The target was the dual specificity protein phosphatase MPK-4-like from Acalyptratae.

Target sequence: MAQKHQARSGKPQDSGSLAREDFDGGPVSIDEIETGLFLGNLTAATHMETLKSFKITHILTLDSVPLPKHILEAGFLTTKYIQIADMPREDILQHLEGCVNFISSALDQNGIVLVHW

Starting minibinder sequence: QEELEEELREILREVREDLEEFRRSMVEFIIMLVLERRKIKKKKKKKGGGGEEEEEEAEEEFERLMEAAREAIEEMYRAFMRRMRRFRALAQ

All structures and outcomes here are computational predictions, and none was tested experimentally.

## Trial 1

The binder's first helix received three replacements: L to I at position 8, R to K at position 24 and V to A at position 27. Together they were predicted to be neutral. Position 8 made no stable target contact, and K24 still lay against target W117. The smaller A27 kept W117 but lost target L62 and V115, while binder I30 picked up L62, perhaps compensating. The starting design remained the running best.

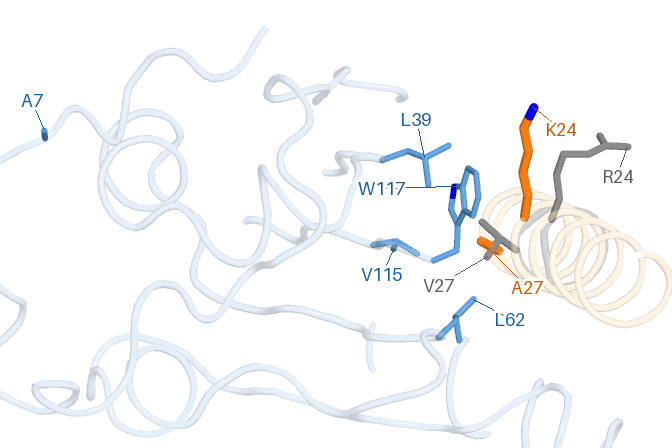
V to A at position 27 and R to K at position 24 near target L62, V115 and W117, with old side chains gray, new ones orange and target residues blue. Throughout, dashed lines are the polar contacts of just the one model drawn; only those that persist from model to model count as bonds in the text.

## Trial 2

Changing V to Q at position 34, in the first helix, lowered predicted affinity. Valine had rested against target V100 and I103, whereas glutamine touched I103 and S104. A polar amide probably suited this hydrophobic patch less well, and valine was retained.

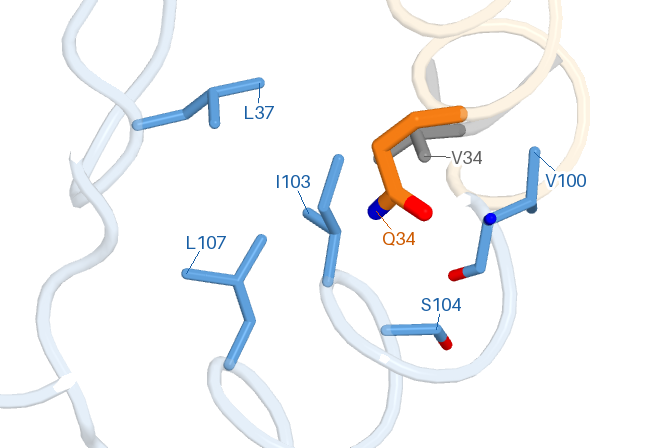
V to Q at position 34, with target V100, I103 and S104.

## Trial 3

In the second helix, Y to F at position 77 left computed binding about level. Removing the hydroxyl eliminated a hydrogen bond to the backbone of target M87, and the ring shifted from target R89 and I92 to M87 and P88. The new packing may have offset the loss. The replacement was not kept.

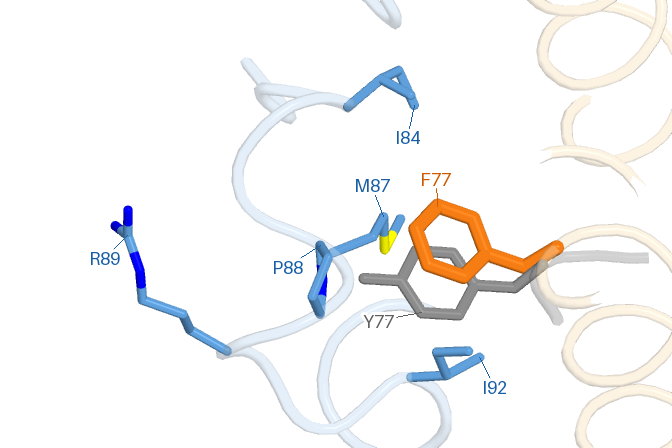
Y to F at position 77, with target M87, P88, R89 and I92.

## Trial 4

With L to Y at position 33, in the first helix, the design underperformed the running best in silico. Leucine had spanned target L96 and V100, but tyrosine reached only V100, and binder I73 also lost L96. The larger ring apparently fitted this surface poorly, and it was dropped.

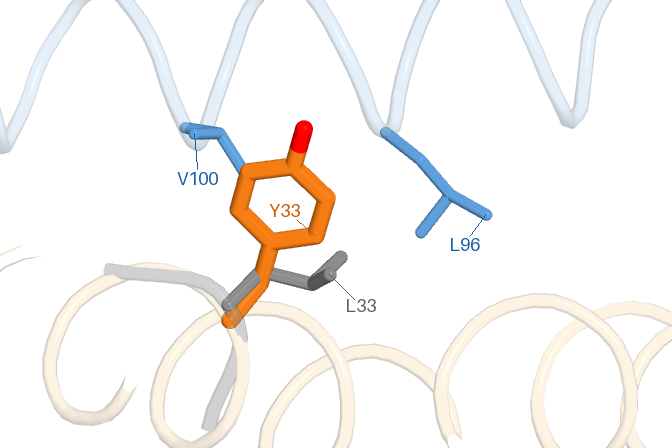
L to Y at position 33, beside target L96 and V100.

## Trial 5

The replacement R to A at position 70, in the second helix, was predicted to be beneficial. Both side chains touched target L93, and binder M66 gained target V100. A small, helix-favoring residue may have suited the leucine better than a long, charged one, although binder E63 now approached the similarly charged target E97. This design became the running best.

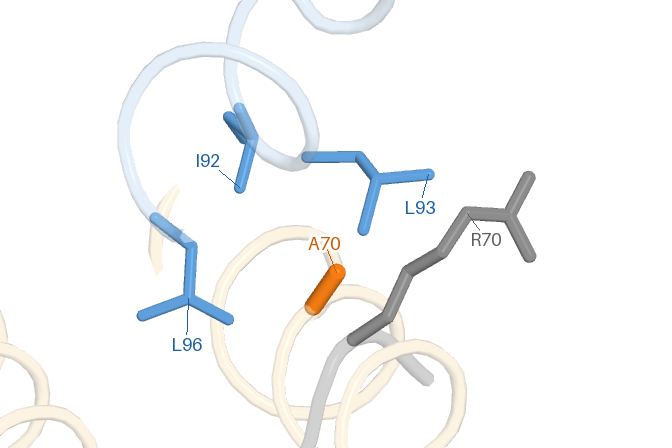
R to A at position 70, with target I92, L93 and L96.

## Trial 6

This trial combined I to V at position 30, L to F at position 33 and V to K at position 34. Computed binding went down sharply, and the binder sat differently on the target. Position 30 exchanged target C99 for L96, and F33 had no stable contact. K34 formed a salt bridge with target E97 but lost I103. Disruption of the hydrophobic cluster was a likely cause, though no single replacement could be blamed. None was kept.

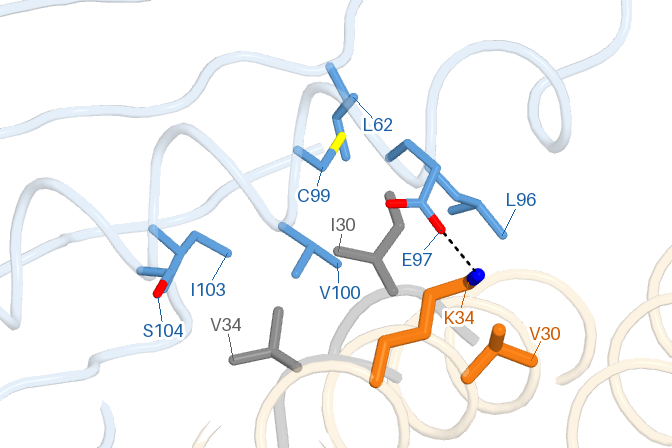
V to K at position 34 and I to V at position 30, with target L96, E97, C99 and I103.

## Trial 7

Combining F to V at position 22, V to P at position 27 and Y to F at position 77 gave a poorer predicted binder, which was set aside. Binder F22 had covered target I84 and M87, whereas valine only grazed I84. P27 lost target V115, and F77 lost the hydrogen bond to M87. Reduced packing and proline's tendency to distort helices could both have contributed.

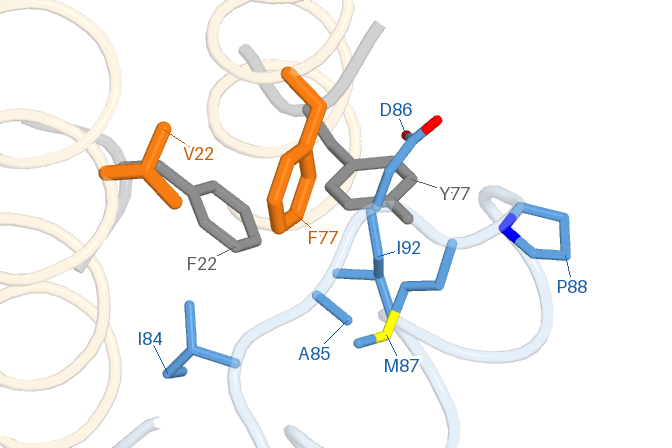
Y to F at position 77 and F to V at position 22, with target I84, M87 and I92.

## Trial 8

Predicted affinity was essentially unchanged by E to P at position 74, in the second helix. Proline still touched target R89 but gave up the salt bridge to it and the contact with target I92. The contacts did not clearly explain this tolerance. The running best stood.

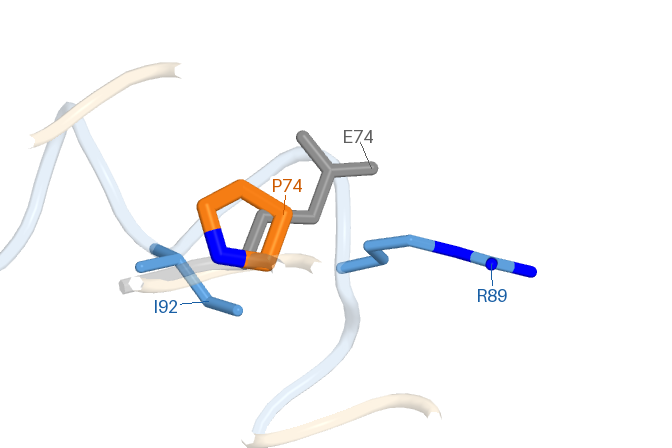
E to P at position 74, beside target R89 and I92.

## Trial 9

The replacement L to I at position 33 was predicted to be deleterious and was discarded. Like tyrosine earlier, isoleucine kept target V100 and lost L96. Because it matches leucine in size and is also hydrophobic, side-chain shape probably mattered here.

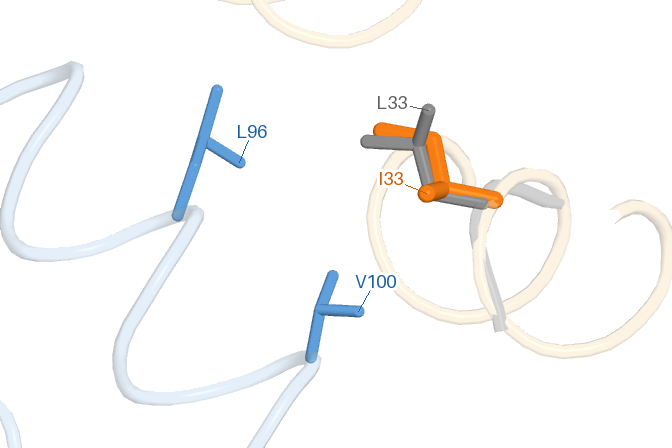
L to I at position 33, beside target L96 and V100.

## Trial 10

With E to D at position 74, the design matched the running best in silico. The shorter acid preserved the salt bridge to target R89 and the packing against R89 and I92, consistent with the outcome. Glutamate was retained.

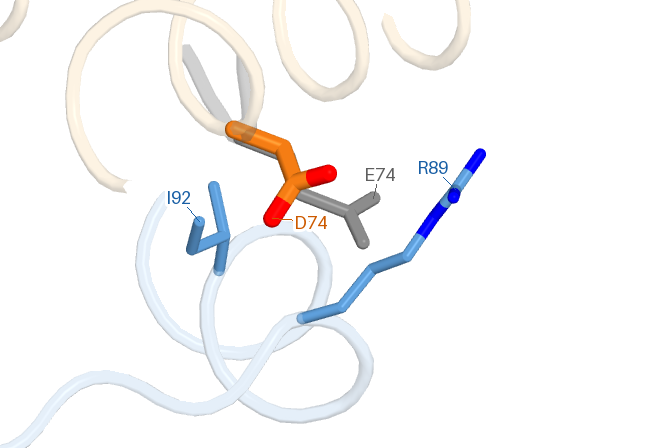
E to D at position 74, with target R89 and I92.

## Trial 11

The replacements were R to D at position 23, R to I at position 24 and A to Y at position 70. Predicted affinity was far lower, and none was kept. Binder R23 had formed a salt bridge with target D63 and lain against I84 and W117. Aspartate lost the bridge and made only glancing contacts. Binder I24 touched W117, and Y70 reached target I92 as well as L93. Charge reversal near D63 was a plausible cause but was not tested alone.

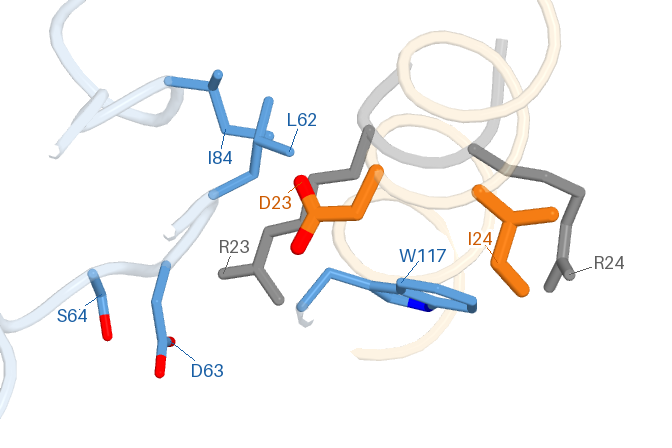
R to D at position 23 and R to I at position 24, with target D63, I84 and W117.

## Trial 12

A design with E to R at position 20, R to K at position 23 and V to A at position 27 outperformed the running best in silico and took its place. R20 lay against target W117, which glutamate had only brushed, and K23 preserved the salt bridge to target D63. A27 again lost target L62 and V115, while binder I30 gained L60 and L62. Arginine's ability to pack against aromatic rings and the wider reach of I30 may both have helped, but the gain could not be assigned to one replacement.

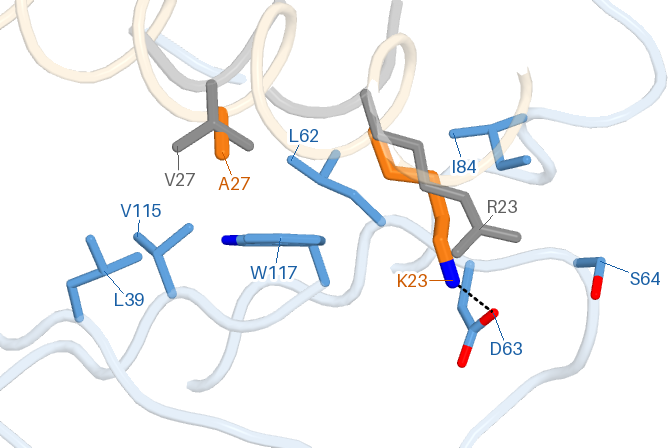
R to K at position 23 and V to A at position 27, with target L62, D63 and W117.

## Trial 13

Together, R to K at position 24, M to F at position 26 and E to K at position 74 were predicted to be neutral and were not carried forward. K24 kept target W117, and F26 added target I84 and L96 to the existing M87 contact. K74 still touched target R89 and I92 without the salt bridge, again suggesting that this bridge contributed little.

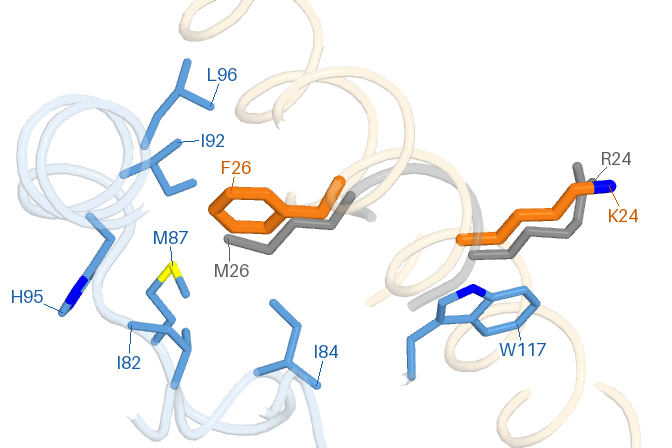
M to F at position 26 and R to K at position 24, with target I84, M87, L96 and W117.

## Trial 14

Made alone, R to K at position 24 left predicted affinity about the same. Both long, positively charged side chains rested against target W117 and appeared interchangeable. Arginine stayed.

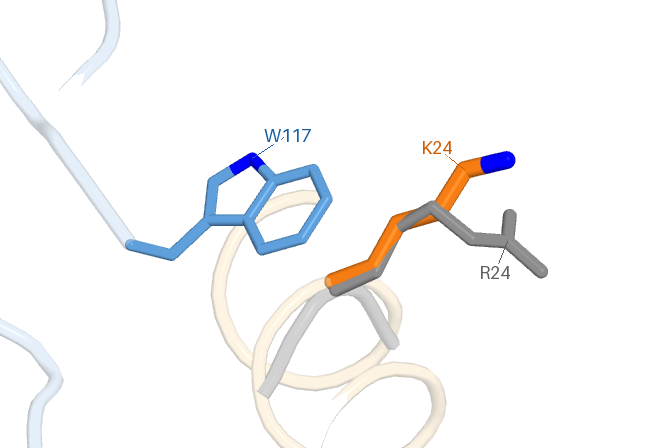
R to K at position 24, beside target W117.

## Trial 15

After R to K at position 24, R to K at position 37 and E to A at position 74, computed binding held steady. K24 kept target W117, and position 37 exchanged a marginal contact with target S104 for a hydrogen bond to N101. A74 lost target I92 and the salt bridge to R89, but binder E71 paired with R89 instead, possibly compensating. The running best was unchanged.

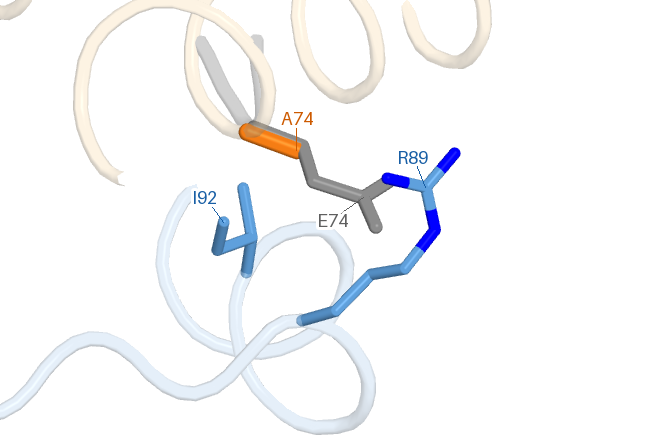
E to A at position 74, with target R89 and I92.

## Trial 16

On its own, M to F at position 26, in the first helix, gave a comparable predicted binder. The ring again reached target I84 and L96 in addition to M87, and the contacts did not explain why this brought no gain. Methionine was retained.

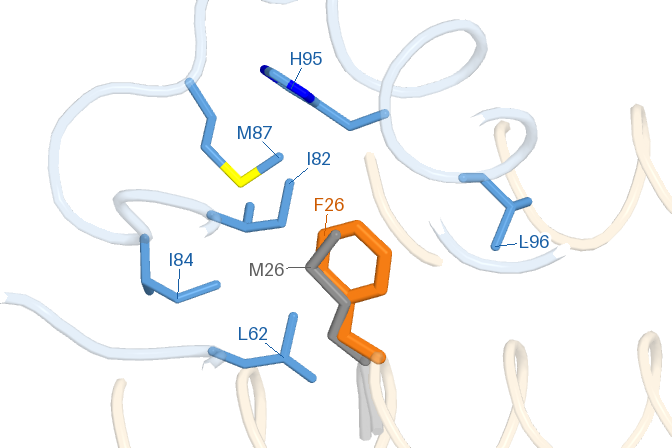
M to F at position 26, with target I84, M87 and L96.

## Trial 17

The combination of I to L at position 30, V to L at position 34 and Y to I at position 77 greatly underperformed the running best in silico. L30 traded target L62 for I103, and L34 lost target V100. I77 scarcely reached the target and lost tyrosine's hydrogen bonds to the backbone of target A85 and M87. Binder F22 and M26 also lost M87. Either the reshaped hydrophobic cluster or the looser contact with this loop could have been responsible.

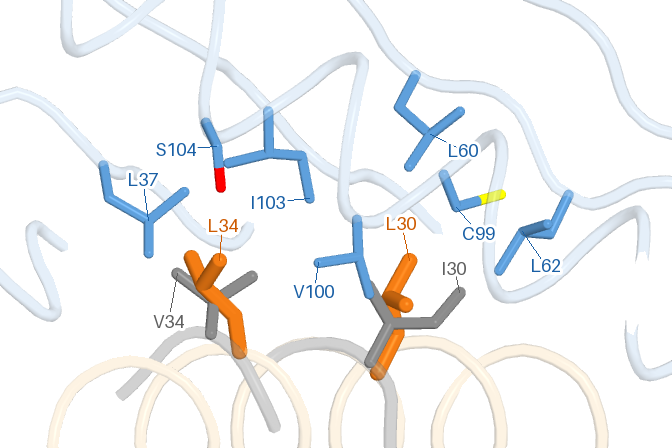
I to L at position 30 and V to L at position 34, with target L62, V100 and I103.

## Final design and target preferences

The design from trial 12 was the best overall and a better predicted binder than the start. It carried E to R at position 20, R to K at position 23, V to A at position 27 and R to A at position 70.

Final sequence: QEELEEELREILREVREDLREFKRSMAEFIIMLVLERRKIKKKKKKKGGGGEEEEEEAEEEFERLMEAAAEAIEEMYRAFMRRMRRFRALAQ

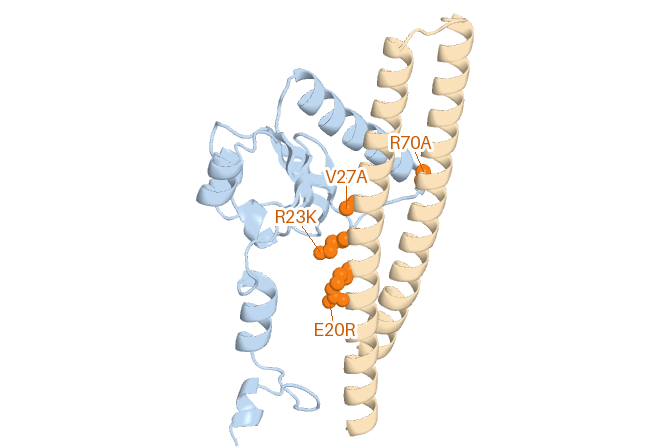
The final complex, with the target pale blue, the binder pale orange and side chains that differ from the start as orange spheres.

The predictions favored a closely fitted aliphatic cluster on the binder's first helix: I30 against target L60, L62 and C99, L33 against target L96 and V100, and V34 against target V100 and I103. They also favored a positive residue at position 23 facing target D63, and alanine over arginine at position 70 beside target L93. Binder R20 and A27, both against target W117, were favored as a set with K23. Aromatic residues at positions 22 and 77 appeared to suit the target's I84 to M87 loop, although their removal was tested only in combinations. Positions 24, 26 and 74 tolerated some variation.

The predictions argued against tyrosine or isoleucine at position 33 and glutamine at position 34. On the less direct evidence of combined replacements, they also disfavored an acid at position 23, proline at position 27 and reshaping several residues of the hydrophobic cluster at once.